The target was the glycosyltransferase subfamily 4-like N-terminal domain-containing protein from Bacteroidales.

Target sequence: MKKILFSDNSLRDLINFRGDIIDSYAQDGFEVILVAPKTCDYIPKRSNIRYIPIEMTRSGMNPFSELKYLKTLYGIYRNERPDYIFHYTIKPNIYGTIAARLCHIPSTAMIAGLGYVFNNNGLGSRIARSLYRFAMRFPQHILVLNSYNKEVILKERIATSGQVILLPGGEGINLVHFNN

Starting minibinder sequence: DNELNNYYLFVLAELVEEGVDELEDAIRILEERGILTEDDDDHLTFRIDGESVTLTRRQVRAMFDFIRAFMDDDADEDDVHDKFDALLDAFDQ

Modelled complex:
């Protein structure tokens, strides 16, 4: 049985926005693992869907919070050994991809929109763009939801054209055929 | 909504991409840019967008060494993992 892991910054967002792809893999007989902070009470009841909660990141924490998040994802990925990982939102896209690369697990990142990363000229935003560019060399694919975001990530050298998949209809694409 | 506020330690990745391969050169460059102050032989203070954090030289070296190994397409995988373990150990205190 193949194992697919979905990593996001919110369980509620996994369920509400990624639910169709999650259900599609579960219906196709995959073991499905959800990794996110517990931001809602609903947990899918299917026997082949598991949920691993992670702690929410606190604003204003010590400088080690990002490394703790990376260490946590690395531990989960090494122990679970999924065959493929999907990452959603900035922090899983960056640190989850680094963890997946360290574990030699192929991954896809979805970039829905990163306005603050690309609309600010502060030093912190420049570092964030560099770190994103650094991490996004490793995913097998990078999903974008519109042509504008595709143009931005290509122009900023965050992705190569061979990685990018445009999903104008949303997140409901079944990637099983794509990854087999 | 600033999910990435605590990743400023990865400023070293930008320098590695620019070809910096020695920690001493990275420190000098960051000092010239006003990003880093060498407080003493063992402590470095990073200042980014009004925030500051003080790290030991050991912590900064571990991060620099990990980033260099991780970004090197030809790196030995055991070396990359050793550097990652050393990074985790340096920040475990």
């Amino acid at each position: 049985m193949k194992k697919i892991l979905f990593s996001d910054n919110s369980l509620r967002d996994l369920i509400n926005f990624r639910g169709d792809i999650i259900d599609s893999y579960a219906q196709d007989g995959f073991e499905v693992i959800l990794v996110a902070p517990k931001t809602c009470d609903y947990i899918p009841k299917r026997s082949n869907i598991r949920y691993i909660p992670i702690e929410m990141t606190r604003s204003g924490m010590n400088p080690f919070s990002e490394l703790k998040y990376l260490k946590t994802l690395y531990g989960i990925y090494r122990n679970e050994r999924p065959d493929y990982i999907f990452h959603y939102t900035i922090k899983p896209n960056i640190y989850g991809t680094i963890a997946a690369r360290l574990c030699h697990i192929p991954s896809t990142a979805m970039i829905a929109g990163l306005g603050y990363v690309f609309n600010n000229n502060g030093l912190g935003s420049r570092i964030a763009r560099s770190l994103y560019r650094f991490a996004m060399r490793f995913p097998q694919h990078i999903l974008v939801l519109n042509s504008y975001n595709k143009e931005v990530i290509l122009k900023e050298r965050i992705a190569t054209s061979g990685q990018v998949i445009l999903l104008p209809g949303g997140e409901g694409i079944n990637l099983v055929h794509f990854n087999n | 909504d600033n999910e990435l506020n605590n990743y400023y330690l990865f400023v070293l990745a930008e320098l590695v991409e620019e070809g910096v391969d020695e920690l001493e050169d990275a420190i000098r460059i960051l000092e010239e840019r006003g990003i880093l102050t060498e407080d003493d032989d063992d402590h470095l203070t990073f200042r980014i967008d009004g925030e500051s954090v003080t790290l030991t030289r050991r912590q900064v070296r571990a991060m620099f060494d990990f980033i260099r190994a991780f970004m090197d397409d030809d790196a030995d995988e055991d070396d990359v993992h050793d550097k990652f373990d050393a990074l985790l150990d340096a920040f475990d205190q």

All structures and effects on binding described here were computed predictions, and none was measured.

## Variant 1: M71Q

With M71Q, predicted binding rose. In the binder's third helix, methionine and glutamine both rested against target F134. Elsewhere, binder F10 gained target I98 and binder M63 lost target L67, but these shifts did not clearly explain the gain. This variant became the parent.

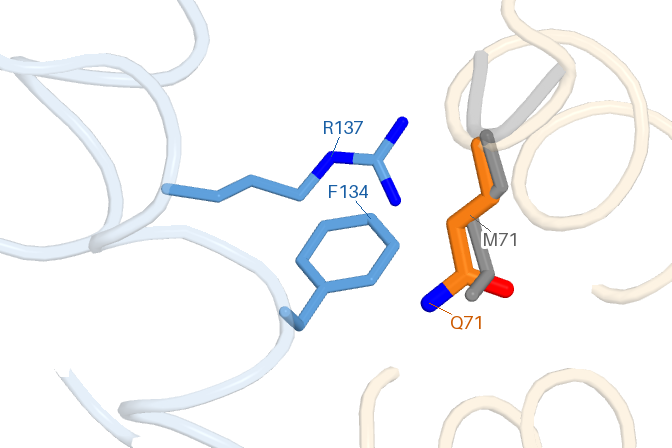
M71Q near target F134 and R137, with the old side chain gray, the new one orange and target residues blue. Only one of the repeated predictions is pictured each time, with dashes for its possible hydrogen bonds; a bond that most other predictions lack is treated as absent in the text.

## Variant 2: E3Q, E77L, H81S

E3Q, E77L and H81S together were strongly unfavorable for modelled binding. In the fourth helix, leucine could not keep E77's salt bridge to target R101 or its hydrogen bond to H104. Serine lost H81's hydrogen bond to the target L102 backbone, while Q3 only grazed target Y116. The lost polar contacts were plausible causes, and the parent stayed.

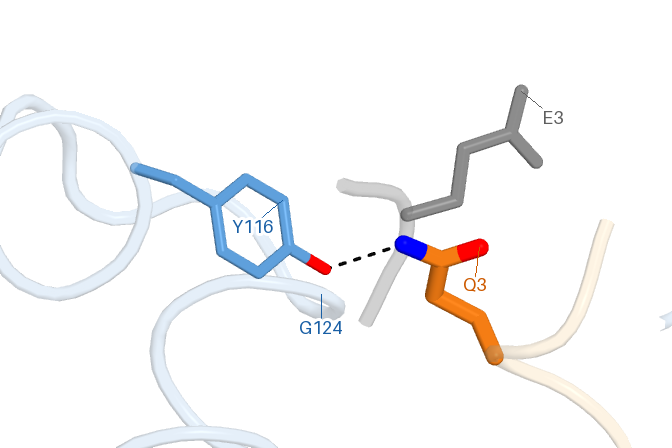
E3Q near target Y116 and G124, with the old binder laid onto the new pose.

## Variant 3: N6G, E77D

When N6G and E77D were made, expected binding was better. Glycine in the first helix lay lightly against target G60, N62, E66 and Y95, where a small residue may have fitted more easily. D77 kept the hydrogen bond to target H104 but lost the R101 salt bridge, suggesting that the bridge was dispensable. Both mutations were carried forward.

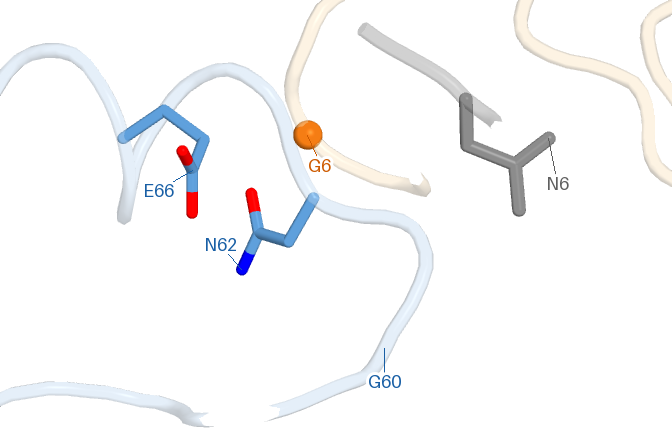
N6G near target G60, N62 and E66, with the old binder laid onto the new pose.

## Variant 4: N5L, I48L, F66L

With N5L, I48L and F66L, predicted binding dropped sharply. In the parent, binder N5 had brushed target G60 and M61, I48 had met L123 and I127, and F66 had met I98 and L102. The variant could not be placed reliably on the target, so it offered no contacts to interpret and was discarded.

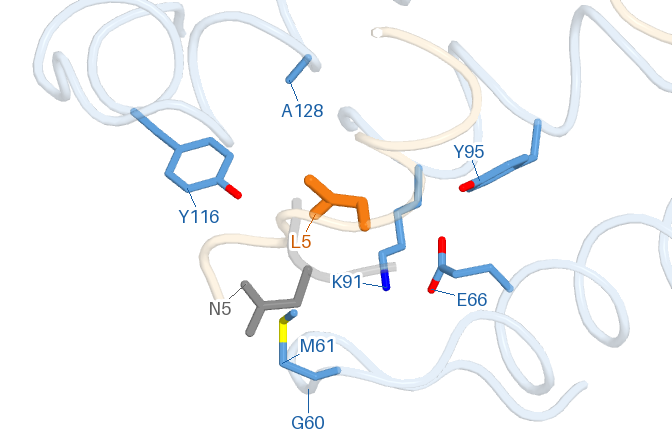
N5L near target G60, M61, E66 and K91, with the variant laid onto the parent's pose.

## Variant 5: N5G, R33E, I48L

N5G, R33E and I48L proved favorable for computed binding. G5 lay beside the target's S59–N62 loop, and the charge reversal in the second helix gave E33 a salt bridge to target R126. On the second strand, L48 kept target L123 and I127 and added M61. All three entered the parent, though none could be credited alone. The tolerance of I48L pointed to N5L or F66L as the earlier problem.

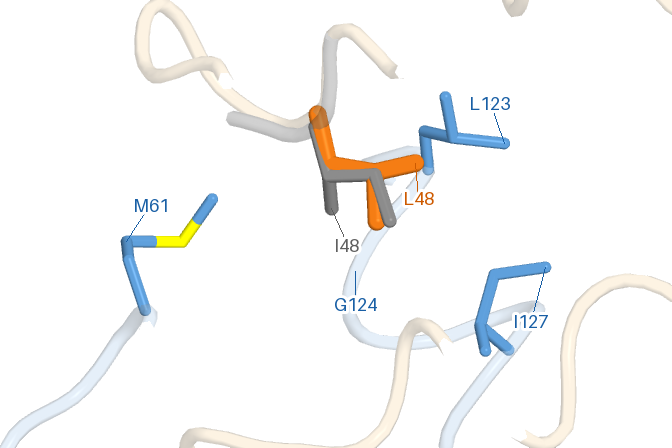
I48L among target M61, L123, G124 and I127.

## Variant 6: E14F

Making E14F left expected binding poorer. The first-helix glutamate had formed a salt bridge with target R126, whereas phenylalanine lay against S130. Binder E33 also lost its bridge to R126. An aromatic ring seemed a poor substitute for an acid at this polar, positively charged spot, and E14 was kept.

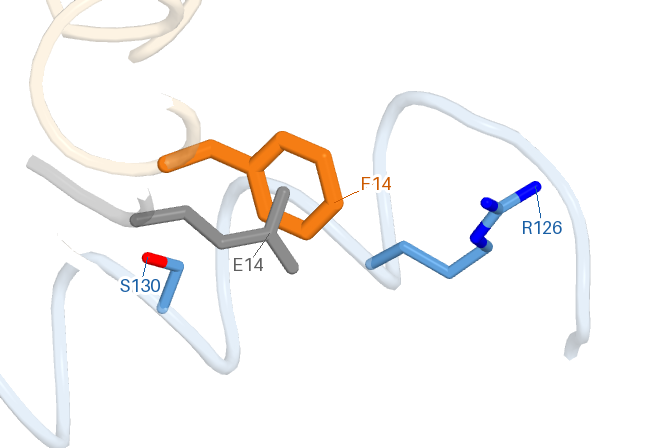
E14F beside target R126 and S130.

## Variant 7: F10W, F84S

With F10W and F84S, modelled binding fell steeply. Tryptophan in the first helix gained a hydrogen bond to target Y95 but lost I98. In the fourth helix, serine kept only target L102 of the L70, Y74 and L102 patch that F84 had covered. Lost hydrophobic packing probably mattered, although the two mutations were not separated. Neither was retained.

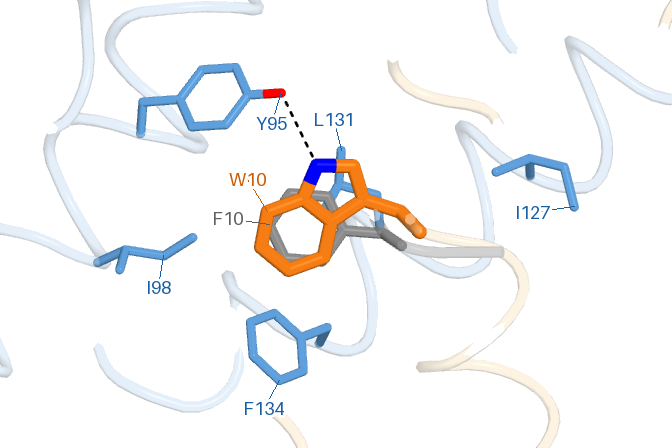
F10W among target Y95, I98, I127, L131 and F134.

## Variant 8: F70R

F70R was strongly unfavorable for predicted binding. From the third helix, F70 had nestled among target I98, R101, L102, F134 and F138. Arginine kept only the aromatic partners and put a positive charge near R101. Repulsion and poorer filling of a largely hydrophobic pocket were the likely causes, so F70 stayed.

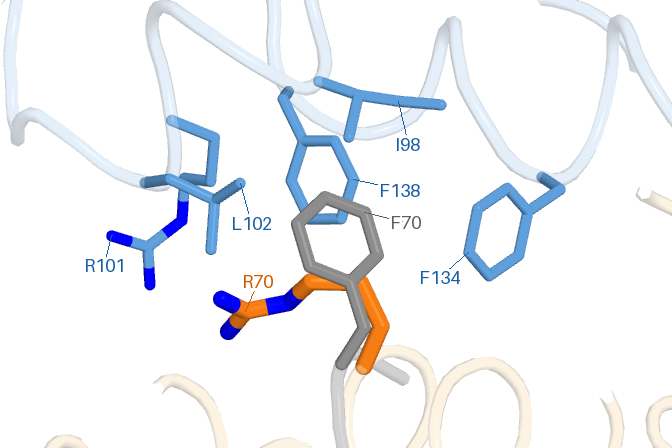
F70R among target I98, R101, L102, F134 and F138.

## Variant 9: E3K, F70A

When E3K and F70A were combined, expected binding was poorer. In the N-terminal loop, lysine lost E3's salt bridge to target R58 and its contact with I90, and merely brushed K91. A70 reached only target F134, presumably leaving much of the pocket empty. Either mutation could have contributed, and both were dropped.

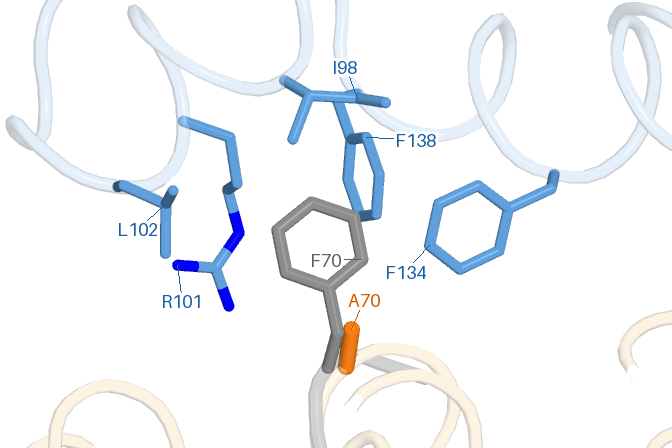
F70A among target I98, R101, L102, F134 and F138.

## Variant 10: E51A

With E51A, predicted binding held steady. Glutamate and alanine on the third strand both touched target M61, so the acid group apparently added little. The parent was unchanged.

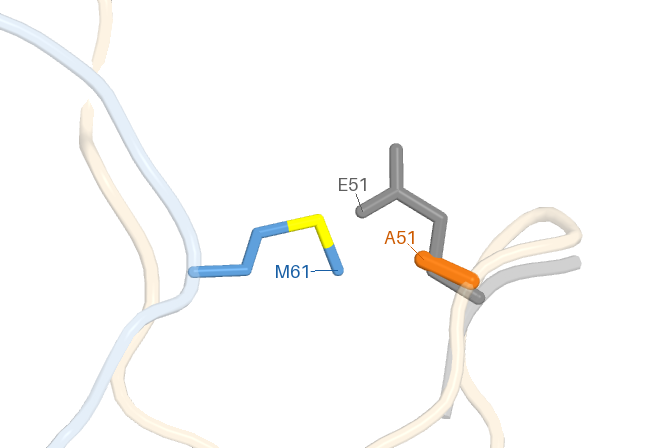
E51A beside target M61.

## Variant 11: L9V, V11L, D92R

L9V, V11L and D92R were jointly neutral for modelled binding. In the first helix, position 9 had no consistent target contact with either residue, while L11 added target R126 to I127. Near the C terminus, R92 brought a like charge toward target K71, and binder F10 lost target Y95 and I98. Gains and losses may have cancelled, and the parent stayed.

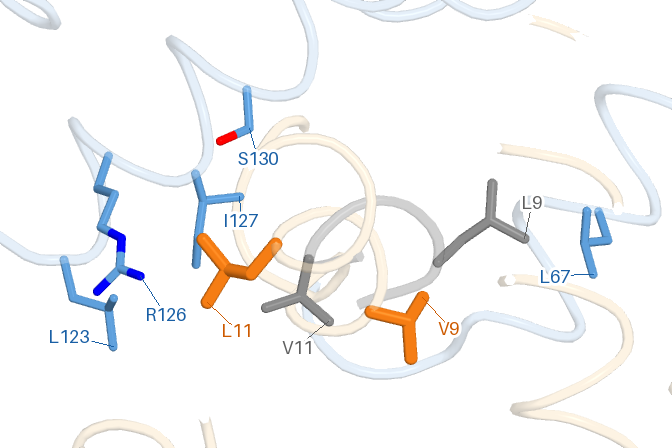
V11L and L9V near target L67, L123, R126, I127 and S130.

## Variant 12: D1G

Making D1G left expected binding comparable. The terminal aspartate had scarcely reached target R58, and glycine made a backbone hydrogen bond to target Y116. A bond at a probably mobile chain end may have been worth little. D1 was kept.

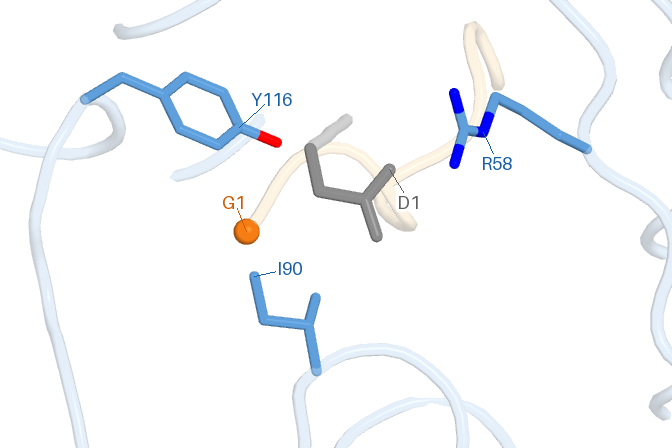
D1G near target R58, I90 and Y116.

## Variant 13: E3A, Q71M

With E3A and Q71M, computed binding barely moved. A3 kept target I90 without the R58 salt bridge, and M71 kept target F134 without Q71's backbone hydrogen bond to R137. Neither polar contact looked essential, and any advantage of glutamine at 71 seemed to depend on context. The parent stayed.

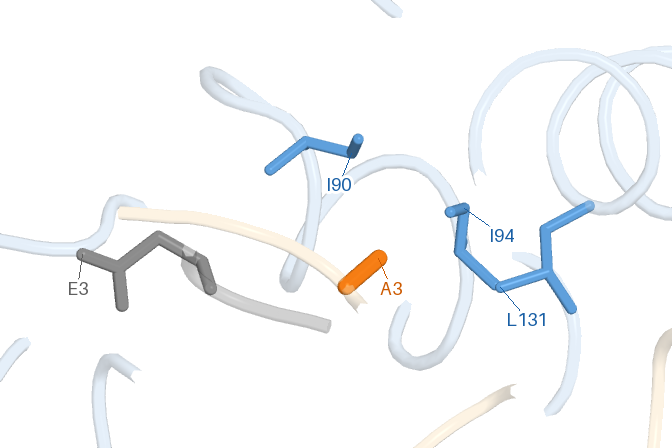
E3A near target I90, I94 and L131, with the old binder laid onto the new pose.

## Variant 14: D73E

D73E was neutral for predicted binding. The longer acid, in the loop after the third helix, lost D73's salt bridge to target R137, and binder Q71 lost its hydrogen bond there too. These contacts therefore appeared to contribute little. The mutation was not adopted.

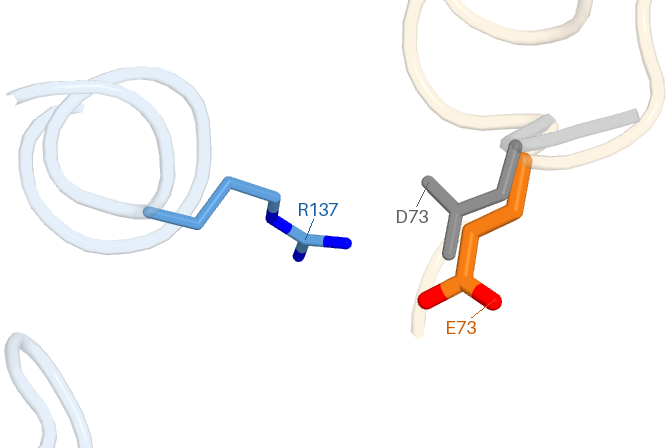
D73E near target R137.

## Variant 15: E3L

When E3L was made, expected binding was better. Leucine gave up the salt bridge to target R58 but extended its packing from I90 to K91, I127, A128 and L131. The backbones of binder L4 and G5 also formed hydrogen bonds with the target G60 backbone. Leucine probably filled a hydrophobic hollow that alanine was too small for and that suited polar side chains less well. This variant became the parent.

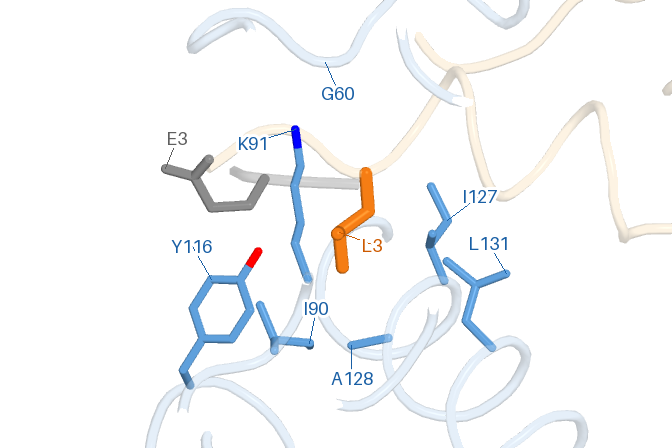
E3L among target I90, K91, I127, A128 and L131, with the old binder laid onto the new pose.

## Variant 16: F10L, V80L, F84V

With F10L, V80L and F84V, modelled binding dropped heavily. L10 met target I127 and S130 in place of F10's Y95, I98, L131 and F134. In the fourth helix, V84 lost target L70, while L80 made fuller contact with L102. The smaller side chains at 10 and 84 apparently could not replace the rings, though their shares of the loss were unknown. The variant was set aside.

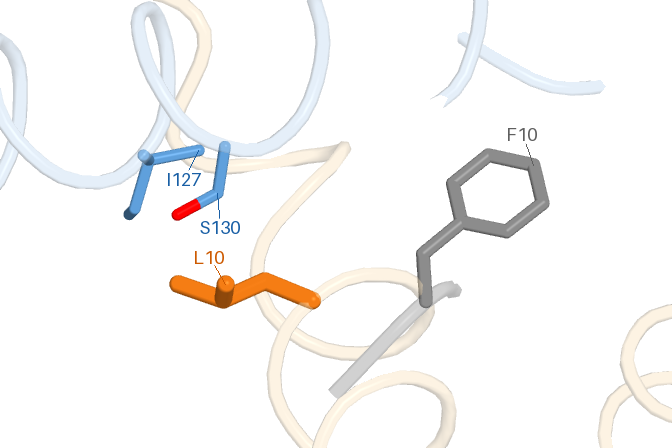
F10L near target I127 and S130, with the old binder laid onto the new pose.

## Variant 17: L4V, I67A, F70M

L4V, I67A and F70M together were neutral for computed binding. V4 touched target M61 but lost the backbone bond to G60, and A67 gave up only a faint contact with target F134. M70 kept all of F70's partners except target I98, which binder F66 picked up. A large, nonpolar methionine thus seemed an adequate filler for this pocket. The parent stayed.

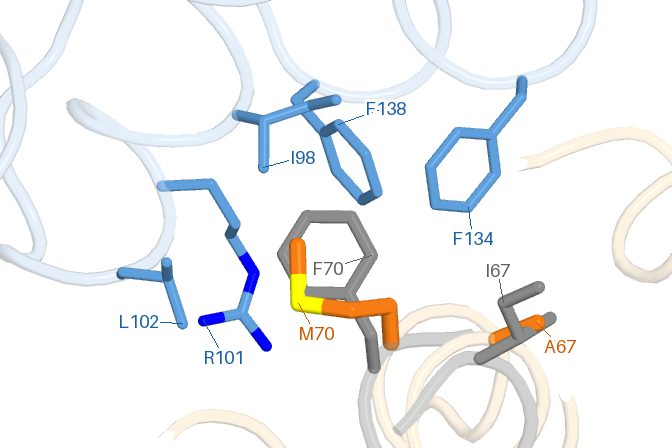
F70M and I67A near target I98, R101, L102, F134 and F138.

## Variant 18: D77N

Making D77N left expected binding comparable. Asparagine preserved both the packing and the hydrogen bond with target H104, suggesting that this position did not need a charge. D77 was retained.

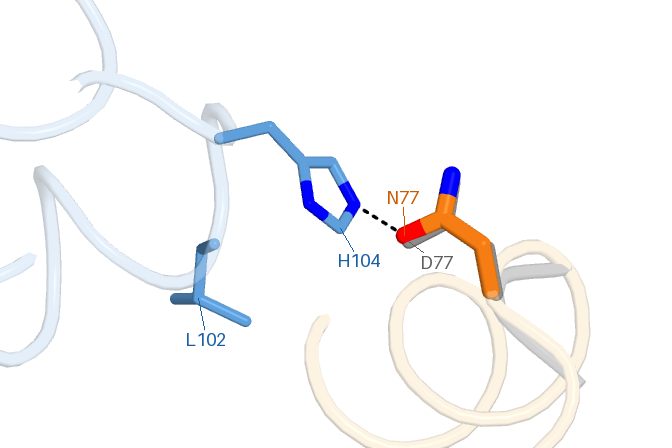
D77N beside target L102 and H104.

## The final design

The best design overall was variant 15, carrying E3L, N5G, N6G, R33E, I48L, M71Q and E77D. Its predicted binding was far better than that of the starting design, and its interface was modelled with confidence.

Final sequence: DNLLGGYYLFVLAELVEEGVDELEDAIRILEEEGILTEDDDDHLTFRLDGESVTLTRRQVRAMFDFIRAFQDDDADDDDVHDKFDALLDAFDQ

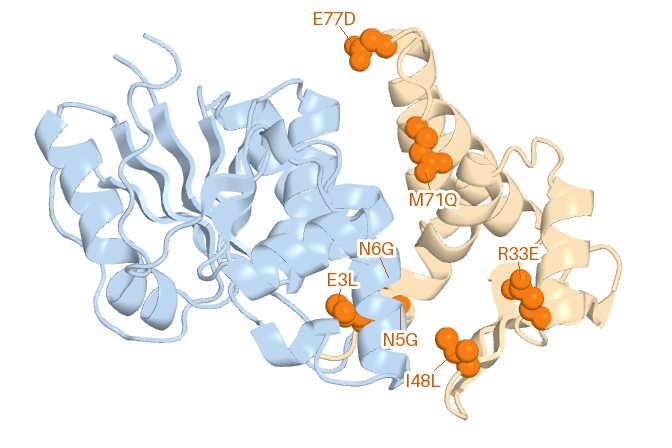
The whole final complex, with the target pale blue, the binder pale orange and side chains that differ from the start as orange spheres.

## What the target wanted

The predictions favored large hydrophobic side chains at a few anchors. Binder L3 packed among target I90, I127, A128 and L131, and binder F70 filled the pocket formed by target I98, R101, L102, F134 and F138, where methionine was also tolerated. Phenylalanine looked preferable at binder 10, against target Y95, I98, L131 and F134, and at 84, against target L70, Y74 and L102, although these two were only ever changed together.

Around the anchors, the better-scoring designs had glycines at binder 5 and 6 near the target's G60 loop and leucine at 48 against target L123 and I127, all introduced alongside other mutations. The predictions also favored an acid at binder 14, near target R126 and R133, and accepted either aspartate or asparagine at 77 as a hydrogen-bond partner for target H104. Binder positions 1, 51 and 73 accepted the substitutions tried.

The clearest things to avoid were arginine at binder 70 and an aromatic ring in place of E14. Shrinking the anchors and replacing the polar residues at 77 and 81 with leucine and serine also accompanied predicted losses. Several salt bridges were given up at no apparent cost, so the predictions generally favored filling hydrophobic pockets over preserving every charge pair.